# Fitting a minibinder to polyketide synthase D

The chemical problem at this site was how to cover exposed methionine, leucine and tryptophan side chains while accommodating the charged residues, many of them acidic, scattered around them. The target was a segment of phthiocerol/phenolphthiocerol synthesis type-I polyketide synthase D from Archangiaceae, and the binder was an 84-residue, three-helix minibinder. All structures and binding outcomes here were predicted by a model, not measured.

Target sequence: MITSDELEQWLKAMVATRTRLSPDAIDVNLPLDELGIDSMEAVALAGELETLLKRRVEPTVLWDYRTLRALSRALTGEQQAPPPSATDGMSDAEVEALLRKMTGTKS

Starting binder: PSRRERRRRRLRRSFNEFRRELRRYLPGPEYERLALDLLELFQRREYRRAAREAGGSGERPDMEEVFARAARKLLRRMRRAAAQ

Backbone model:
């Protein structure tokens, strides 16, 4: 059974390979996109995690747990509430209002 | 390059194209984080829909298609909002 710390180290190695950073340069508390891992690379990581853990890994966990530390803890059974998203619980009407506000402030 | 590496390059190009189109509608670069959060919301909705259509077979939705549908919908809504 893999521990949270072991999974964290494995994830650092995987990110280092994908970003050409040394593992020591990878801050496990930074969001994945700040490490250079876009949302499509995150989906690819979910597939690698399925191979490692020998169980299904829903891609949604990569969207919910945006740091390597949070992800490793979530996947090994340590409880950590996902960080709140600015879009959590938004209705379609709220999305449309936000989009109008964003595009309406254009100079 | 391997088949896996070619797939990753294709996906990266698609994401970069999406980001370029997205930026055309944003008032400044500080809004990009919020727009990417909206993309994630749209991806979650598309993923859930695709998973329901799979009917519990355990088959994983095609994530390239999930992204493509989510990105297309978000850009369409941004274009519509910009035109108002």
């Amino acid at each position: 059974m893999i521990t949270s710390d072991e999974l964290e180290q494995w994830l650092k190695a995987m990110v280092a390979t994908r970003t050409r950073l040394s593992p020591d340069a990878i801050d496990v508390n930074l969001p994945l996109d700040e490490l250079g891992i876009d949302s499509m690379e995150a989906v690819a990581l979910a597939g690698e995690l399925e191979t490692l853990l020998k169980r299904r890994v829903e891609p949604t966990v990569l969207w919910d747990y945006r740091t390597l530390r949070a992800l490793s803890r979530a996947l090994t059974g340590e409880q950590q509430a996902p960080p709140p998203s600015a879009t959590d619980g938004m209705s379609d009407a709220e999305v449309e209002a936000l989009l109008r506000k964003m595009t309406g402030t254009k100079s | 390059p391997s088949r896996r590496e070619r797939r990753r390059r294709r996906l990266r190009r698609s994401f970069n194209e999406f980001r370029r189109e997205l930026r055309r509608y944003l008032p400044g670069p500080e809004y990009e984080r919020l727009a990417l959060d909206l993309l994630e919301l749209f991806q979650r909705r598309e993923y859930r829909r695709a998973a329901r259509e799979a009917g519990g077979s355990g088959e994983r939705p095609d994530m390239e298609e999930v992204f493509a549908r989510a990105a297309r919908k978000l850009l369409r809504r941004m274009r519509r909002a910009a035109a108002q």

Each mutant was made from, and compared with, the best binder so far, called the working design. Mutations always refer to the binder.

## Helix 2, the loops and their neighbours

The first mutant was p.Leu11Met/p.Asp37Gly. Leu11 had rested against target Met40, and Asp37 had formed a salt bridge with target Arg66. Predicted affinity stayed flat, and the starting binder was retained. Met11 kept the Met40 contact, while Gly37 only grazed target Thr87, suggesting that the lost salt bridge had been worth little.

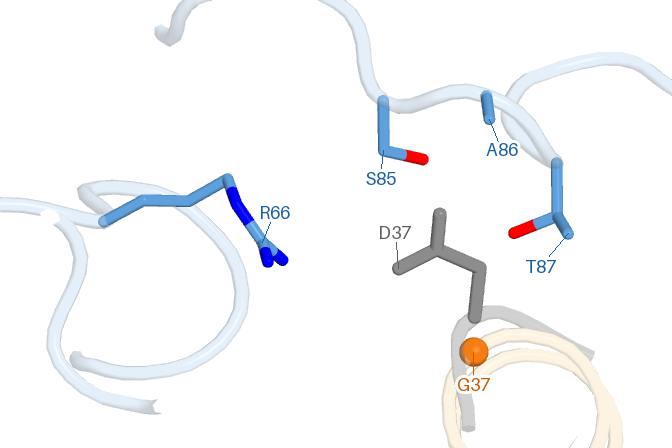
Close-up of p.Asp37Gly with target Arg66 and Thr87, showing the old side chain in gray, the new residue in orange and target residues in blue. In every panel, a dashed line is a polar contact in that particular model; a bond that most other predictions lack is treated as absent in the text.

Next came p.Pro27Val/p.Gln43Met. Loop residue Pro27 had touched target Met102, Thr105 and Lys106, and Gln43 in helix 2 had touched target Trp63. For this variant, modelled binding improved, and it became the working design. Val27 made a backbone-to-backbone hydrogen bond with target Met102, around which binder Leu26 and Ala35 also closed in. Met43 reached both Met40 and Trp63 on the target. Replacing proline frees a backbone NH, and methionine suits a greasy patch better than glutamine, so either mutation could have helped.

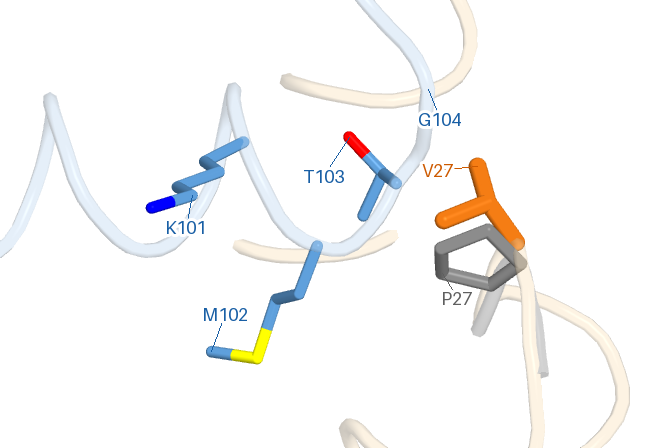
Close-up of p.Pro27Val with target Met102, Thr103 and Gly104, the old binder laid onto the new pose.

In p.Tyr25Phe/p.Val27Ile, Tyr25 had only brushed target Met102 and Thr103, while Val27 had held the new hydrogen bond. The variant showed essentially unchanged predicted binding and was not kept. Both replacements reproduced the old contacts, so neither the hydroxyl nor an extra carbon seemed important.

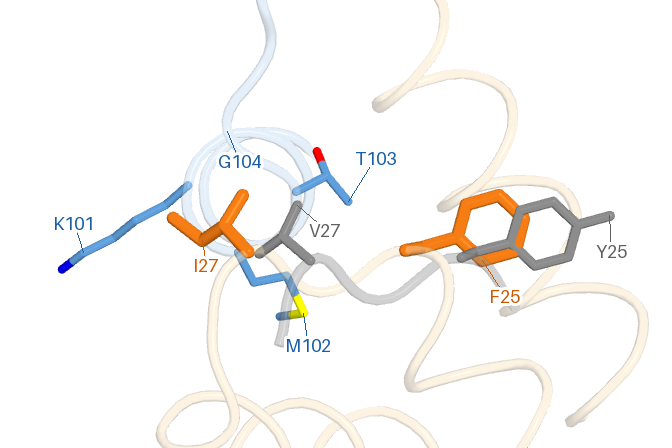
Close-up of p.Tyr25Phe/p.Val27Ile with target Met102, Thr103 and Gly104.

The mutation p.Gly58Glu altered a loop residue whose backbone had hydrogen-bonded to target Arg56. The short version: no real change in expected binding, and no new working design. Glu58 lost that bond and hardly met the arginine, so opposite charges alone did not produce a salt bridge.

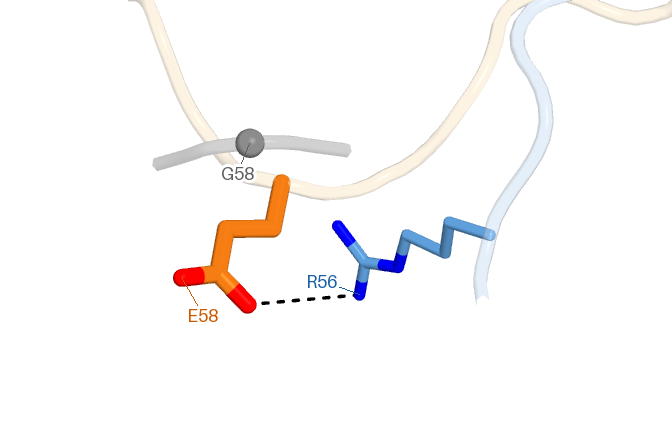
Close-up of p.Gly58Glu with target Arg56.

With p.Arg12Trp/p.Arg44Leu, two charges became hydrophobic. Arg12 in helix 1 had paired with target Glu41, and Arg44 in helix 2 had lain against target Trp63 while pairing with Asp64. Predicted affinity fell sharply, and the mutant was discarded. The model could not place it reliably, leaving no new contacts to read. Stripping partners from two target carboxylates was a plausible cause, though the mutations could not be judged separately.

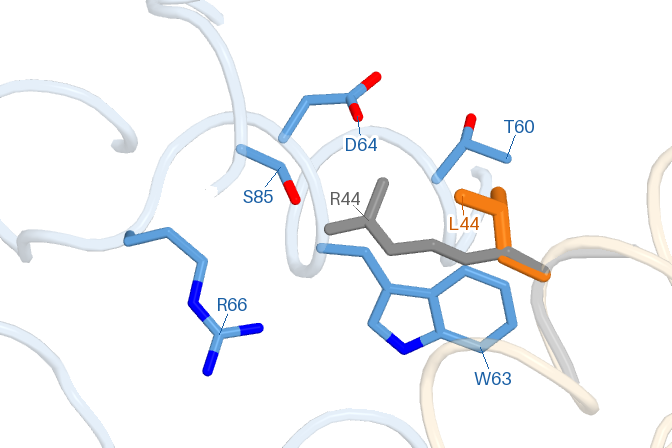
Close-up of p.Arg44Leu with target Trp63, Asp64 and Arg66, the variant laid onto the earlier design's pose.

In p.Leu41Met/p.Glu59Asp, Leu41 had touched target Thr87, and loop residue Glu59 had lacked a steady partner. Computed binding persisted about unchanged, so the working design stood. Met41 still met the threonine and Asp59 still found nothing, as might be expected of conservative swaps.

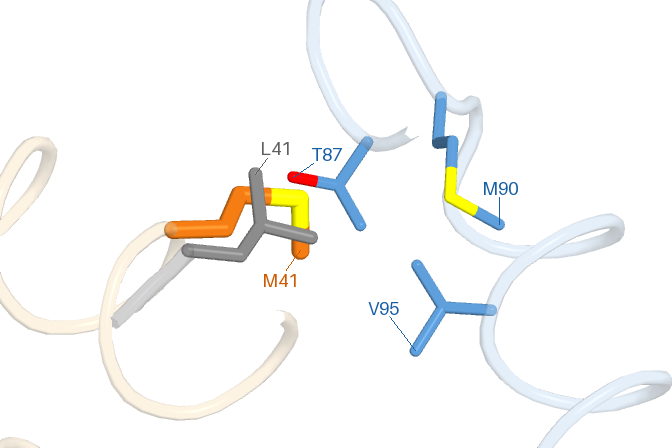
Close-up of p.Leu41Met with target Thr87, Met90 and Val95.

## Helices 1 and 3

The single mutation p.Phe15Met replaced a helix 1 ring that had sat against target Asp38 and Met40. This variant showed better predicted binding and became the working design. Met15 touched the same two residues, so the contacts did not explain the gain. A flexible, nonpolar chain may simply have fitted better than a rigid ring.

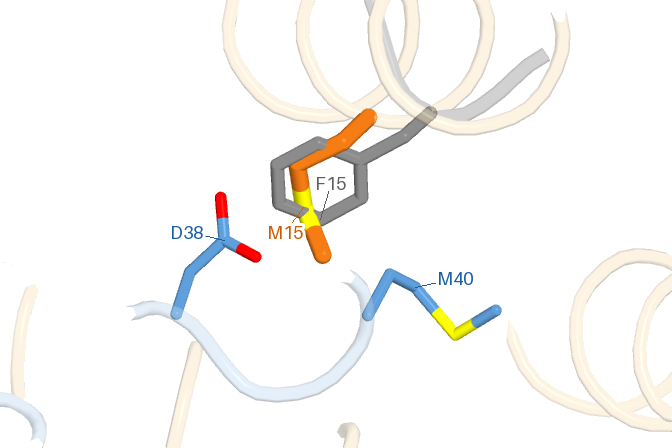
Close-up of p.Phe15Met with target Asp38 and Met40.

Then p.Met15His/p.Met78Leu changed that methionine along with Met78 in helix 3, which had touched target Thr103. In short, binding was predicted to be worse, and neither mutation was kept. His15 retained both neighbours, Leu78 shifted to target Leu99, and binder Glu40 lost a hydrogen bond to target Ser39. This mutant alone could not show which mutation was responsible.

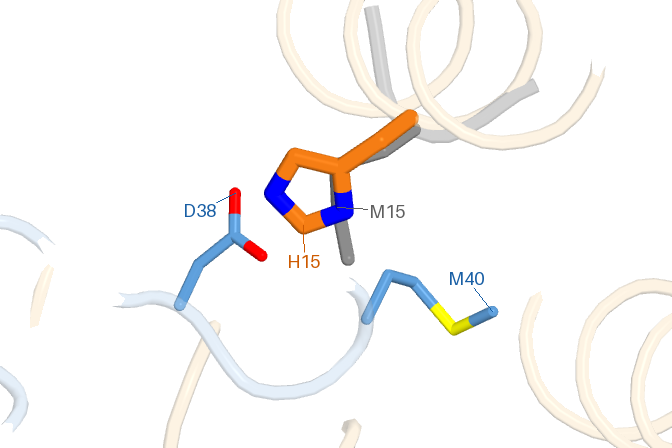
Close-up of p.Met15His with target Asp38 and Met40.

Both sites in p.Arg77Trp/p.Ala82Lys lay in helix 3. Arg77 had paired with target Glu96 and touched Leu99, while Ala82 had skimmed target Thr103. Modelled affinity was flat, and the working design stayed. Trp77 spread across target Asp92, Val95, Glu96 and Leu99, and Lys82 settled against Thr103. The added packing may only have offset the lost salt bridge.

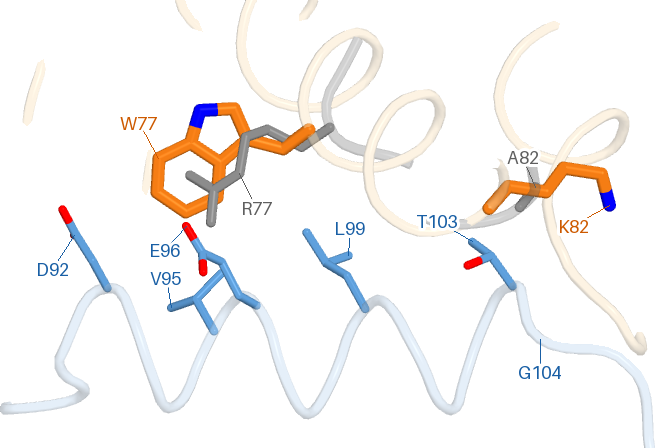
Close-up of p.Arg77Trp/p.Ala82Lys with target Asp92, Val95, Glu96, Leu99 and Thr103.

In p.Arg19Phe/p.Ala81Val, Arg19 in helix 1 had formed a salt bridge with target Asp38, and Ala81 had nestled against target Leu99 and Arg100. Predicted binding deteriorated, and the pair was dropped. Phe19 found no stable partner. Val81 added contact with target Thr105, including a backbone hydrogen bond, but binder Arg77 lost its bridge to target Glu96. The lost charge pairs probably outweighed the additions.

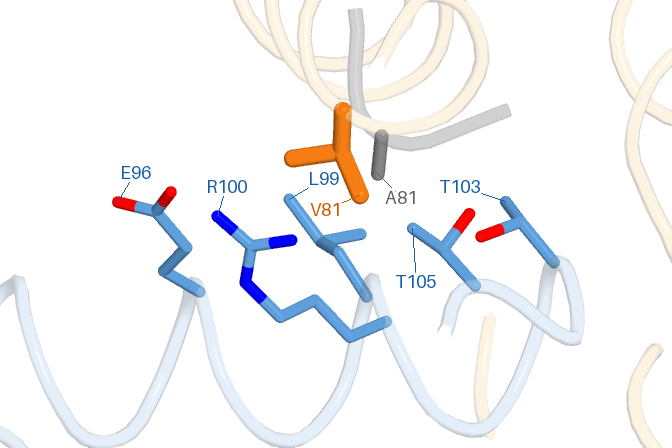
Close-up of p.Ala81Val with target Glu96, Leu99, Arg100 and Thr105.

Next, p.Met15His was tried alone, again replacing the methionine beside target Asp38 and Met40. The variant showed poorer computed binding and was set aside. His15 kept those contacts, but the bond from binder Glu40 to target Ser39 vanished again. Histidine was thus enough to cause a predicted loss. Since methionine outperformed both rings, flexibility seemed valuable here, and histidine's polarity may have added a cost.

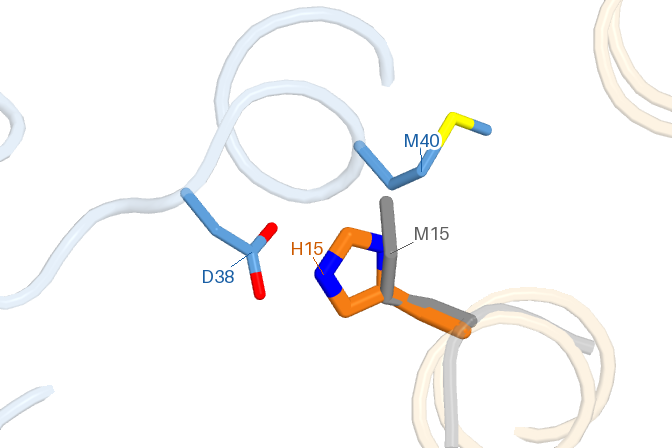
Close-up of p.Met15His with target Asp38 and Met40.

The mutation p.Arg77Leu removed the arginine that had bridged to target Glu96 and leaned on Leu99. The short version: likely no change in predicted binding, so Arg77 stayed. Leu77 still touched target Leu99, now joined by binder Leu74. As with tryptophan, nonpolar contact apparently could stand in for the charge pair.

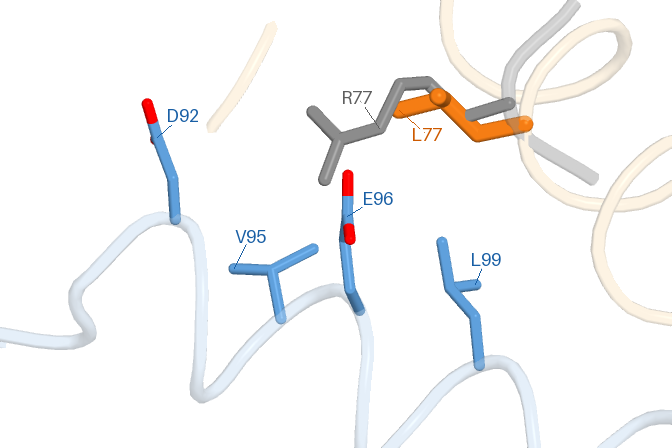
Close-up of p.Arg77Leu with target Glu96 and Leu99.

## The charged rim

In p.Arg44Lys/p.Arg60Ala, Arg44 had touched target Trp63, hydrogen-bonded to its backbone and paired with Asp64. Loop residue Arg60 had paired with target Glu50 while sitting near the like-charged Arg56. Expected affinity held level, and the mutant was not adopted. Lys44 gave up the hydrogen bond but bridged both target Asp64 and Asp88. Ala60 shed an attraction and a repulsion together, which may have cancelled out.

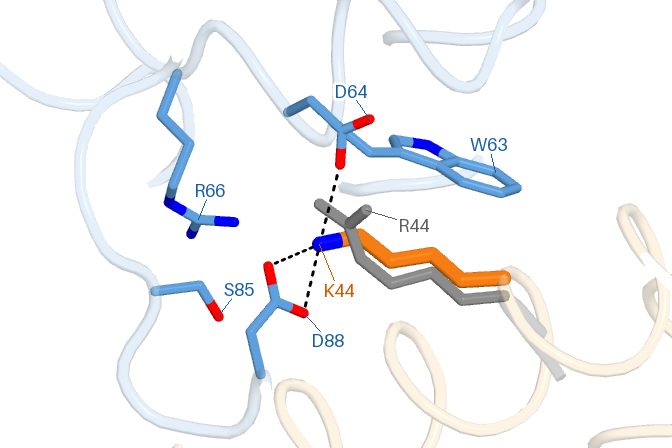
Close-up of p.Arg44Lys with target Trp63, Asp64 and Asp88.

The mutant p.Leu74Ile/p.Gln84Leu involved marginal contacts, Leu74 with target Leu99 and terminal Gln84 with target Arg100 and Thr105. Modelled binding remained about the same, and so did the working design. Both replacements still only grazed the target, probably too lightly to matter.

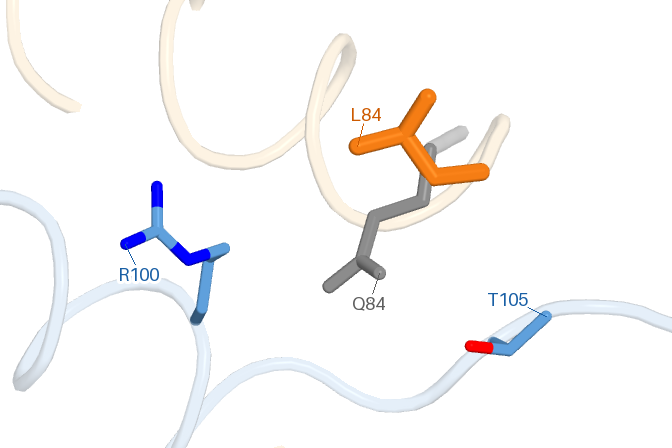
Close-up of p.Gln84Leu with target Arg100 and Thr105.

In p.Arg8Asn/p.Arg44Lys, Arg8 in helix 1 had touched target Ala44 and paired with Glu41, but had also sat close to Arg18. Arg44 had again engaged target Trp63 and Asp64. This variant showed better predicted binding and became the working design. Asn8 kept only the Ala44 contact, Lys44 bridged target Asp64 and Asp88, and binder Arg4 gained a bridge to target Glu50. Less positive charge near target Arg18 may have helped, although binder Arg12 now approached it. Neither mutation was tested alone, so the credit stayed shared.

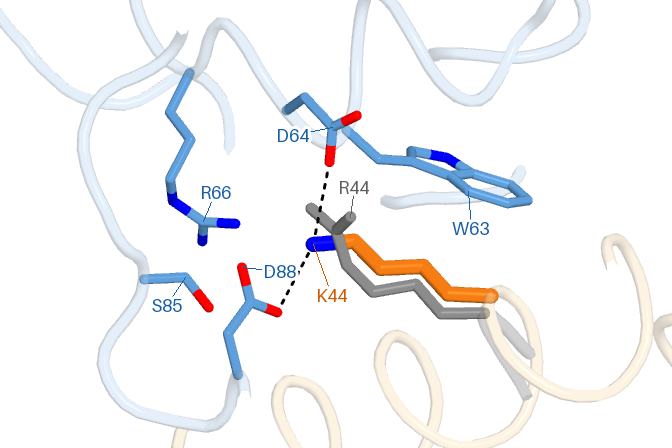
Close-up of p.Arg44Lys with target Trp63, Asp64, Arg66 and Asp88.

## The methionine patches and their edges

With p.Ala35Arg/p.Phe67Ala, the affected residues were Ala35 in helix 2, against target Met102, and Phe67 in helix 3, against target Met40. In brief, predicted binding was far worse, and the mutant was rejected. No trustworthy complex emerged. A long, charged side chain could have crowded one patch, while losing the ring could have hollowed out the other or loosened the binder's fold.

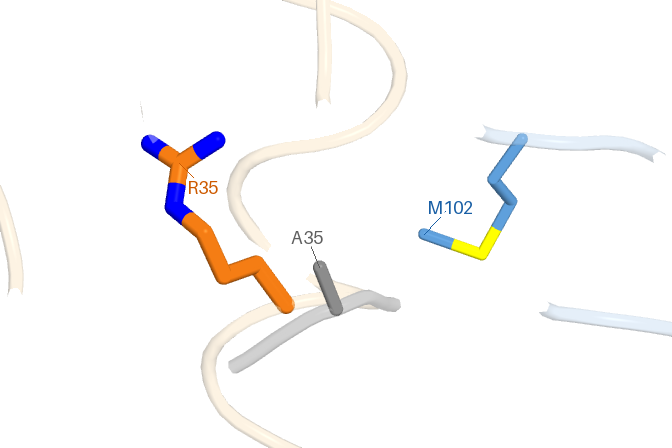
Close-up of p.Ala35Arg with target Met102.

In p.Met43Leu/p.Met78Leu, Met43 had contacted target Met40 and Trp63, and Met78 had contacted target Thr103. Predicted affinity rose substantially, making this the working design. Both leucines kept the same partners, while binder Arg12 and Tyr47 gained packing against target Glu41 and Glu58, respectively. Those changes hardly explained so large a gain. Leucine, being less flexible, may have filled the space at a lower cost in ordering.

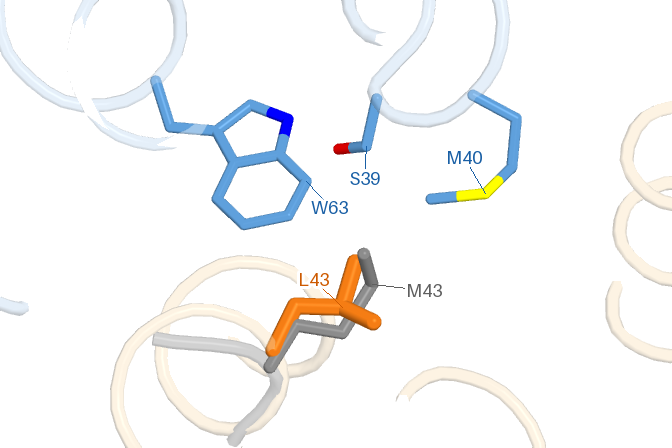
Close-up of p.Met43Leu with target Met40 and Trp63.

In p.Arg33Met/p.Ala82Tyr, binder Arg33 in helix 2 had bridged target Asp33 and Glu34, and Ala82 had touched target Thr103. Computed binding stayed about where it was, and the pair was not kept. Met33 merely rested on target Asp33, and Tyr82 found no additional partner. These salt bridges appeared dispensable, perhaps because water competed for the charges.

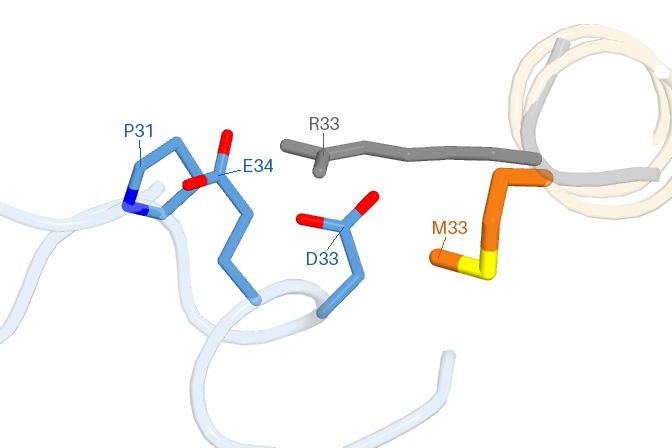
Close-up of p.Arg33Met with target Asp33 and Glu34.

The mutant p.Leu43Met/p.Arg77Leu replaced the leucine against target Met40 and Trp63, plus the arginine then bridging target Asp92 and Glu96. It showed poorer predicted binding and was dropped. Met43 kept both contacts, while Leu77 lost the bridges and only skimmed the target. Because p.Arg77Leu had been neutral earlier, position 43 was the likelier cause, though that test had used a different background.

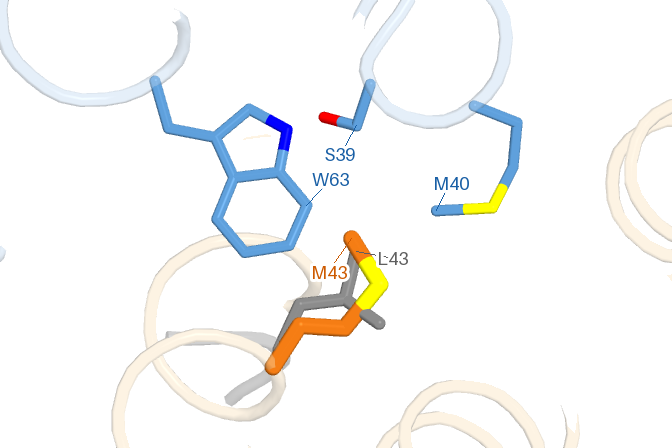
Close-up of p.Leu43Met with target Met40 and Trp63.

## What this target wants from a binder

The best design carried p.Arg8Asn/p.Phe15Met/p.Pro27Val/p.Gln43Leu/p.Arg44Lys/p.Met78Leu. Its predicted binding was far better than the starting binder's, and its interface was modelled with confidence.

Final binder: PSRRERRNRRLRRSMNEFRRELRRYLVGPEYERLALDLLELFLKREYRRAAREAGGSGERPDMEEVFARAARKLLRRLRRAAAQ

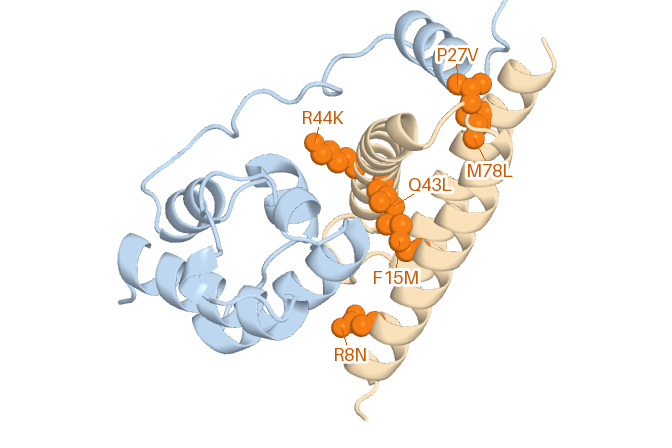
The whole final complex, with the target in pale blue, the binder in pale orange and side chains that differ from the start as orange spheres.

The predictions favored nonpolar cover over two target patches. Around target Met40 and Trp63, that meant flexible methionine at binder position 15 and probably leucine at 43, alongside Leu11, Met63 and Phe67. Around target Leu98, Leu99 and Met102, it meant binder Leu34, Leu38 and a small Ala35, with valine or isoleucine at 27 supplying a backbone hydrogen bond.

Charge was favored selectively. The best design kept basic residues at binder positions 12, 19 and 44, facing target Glu41, Asp38 and Asp64, and neutral asparagine at 8. Salt bridges from binder positions 33, 37 and 60 looked expendable, as did the one from 77 when tested alone, and extra bulk at 82 brought no evident benefit.

The predictions argued against rings at binder position 15, especially histidine. On evidence from paired mutations, they also disfavored hydrophobic replacements at 12, 19 and 44, and combining a bulky charge at 35 with loss of the ring at 67.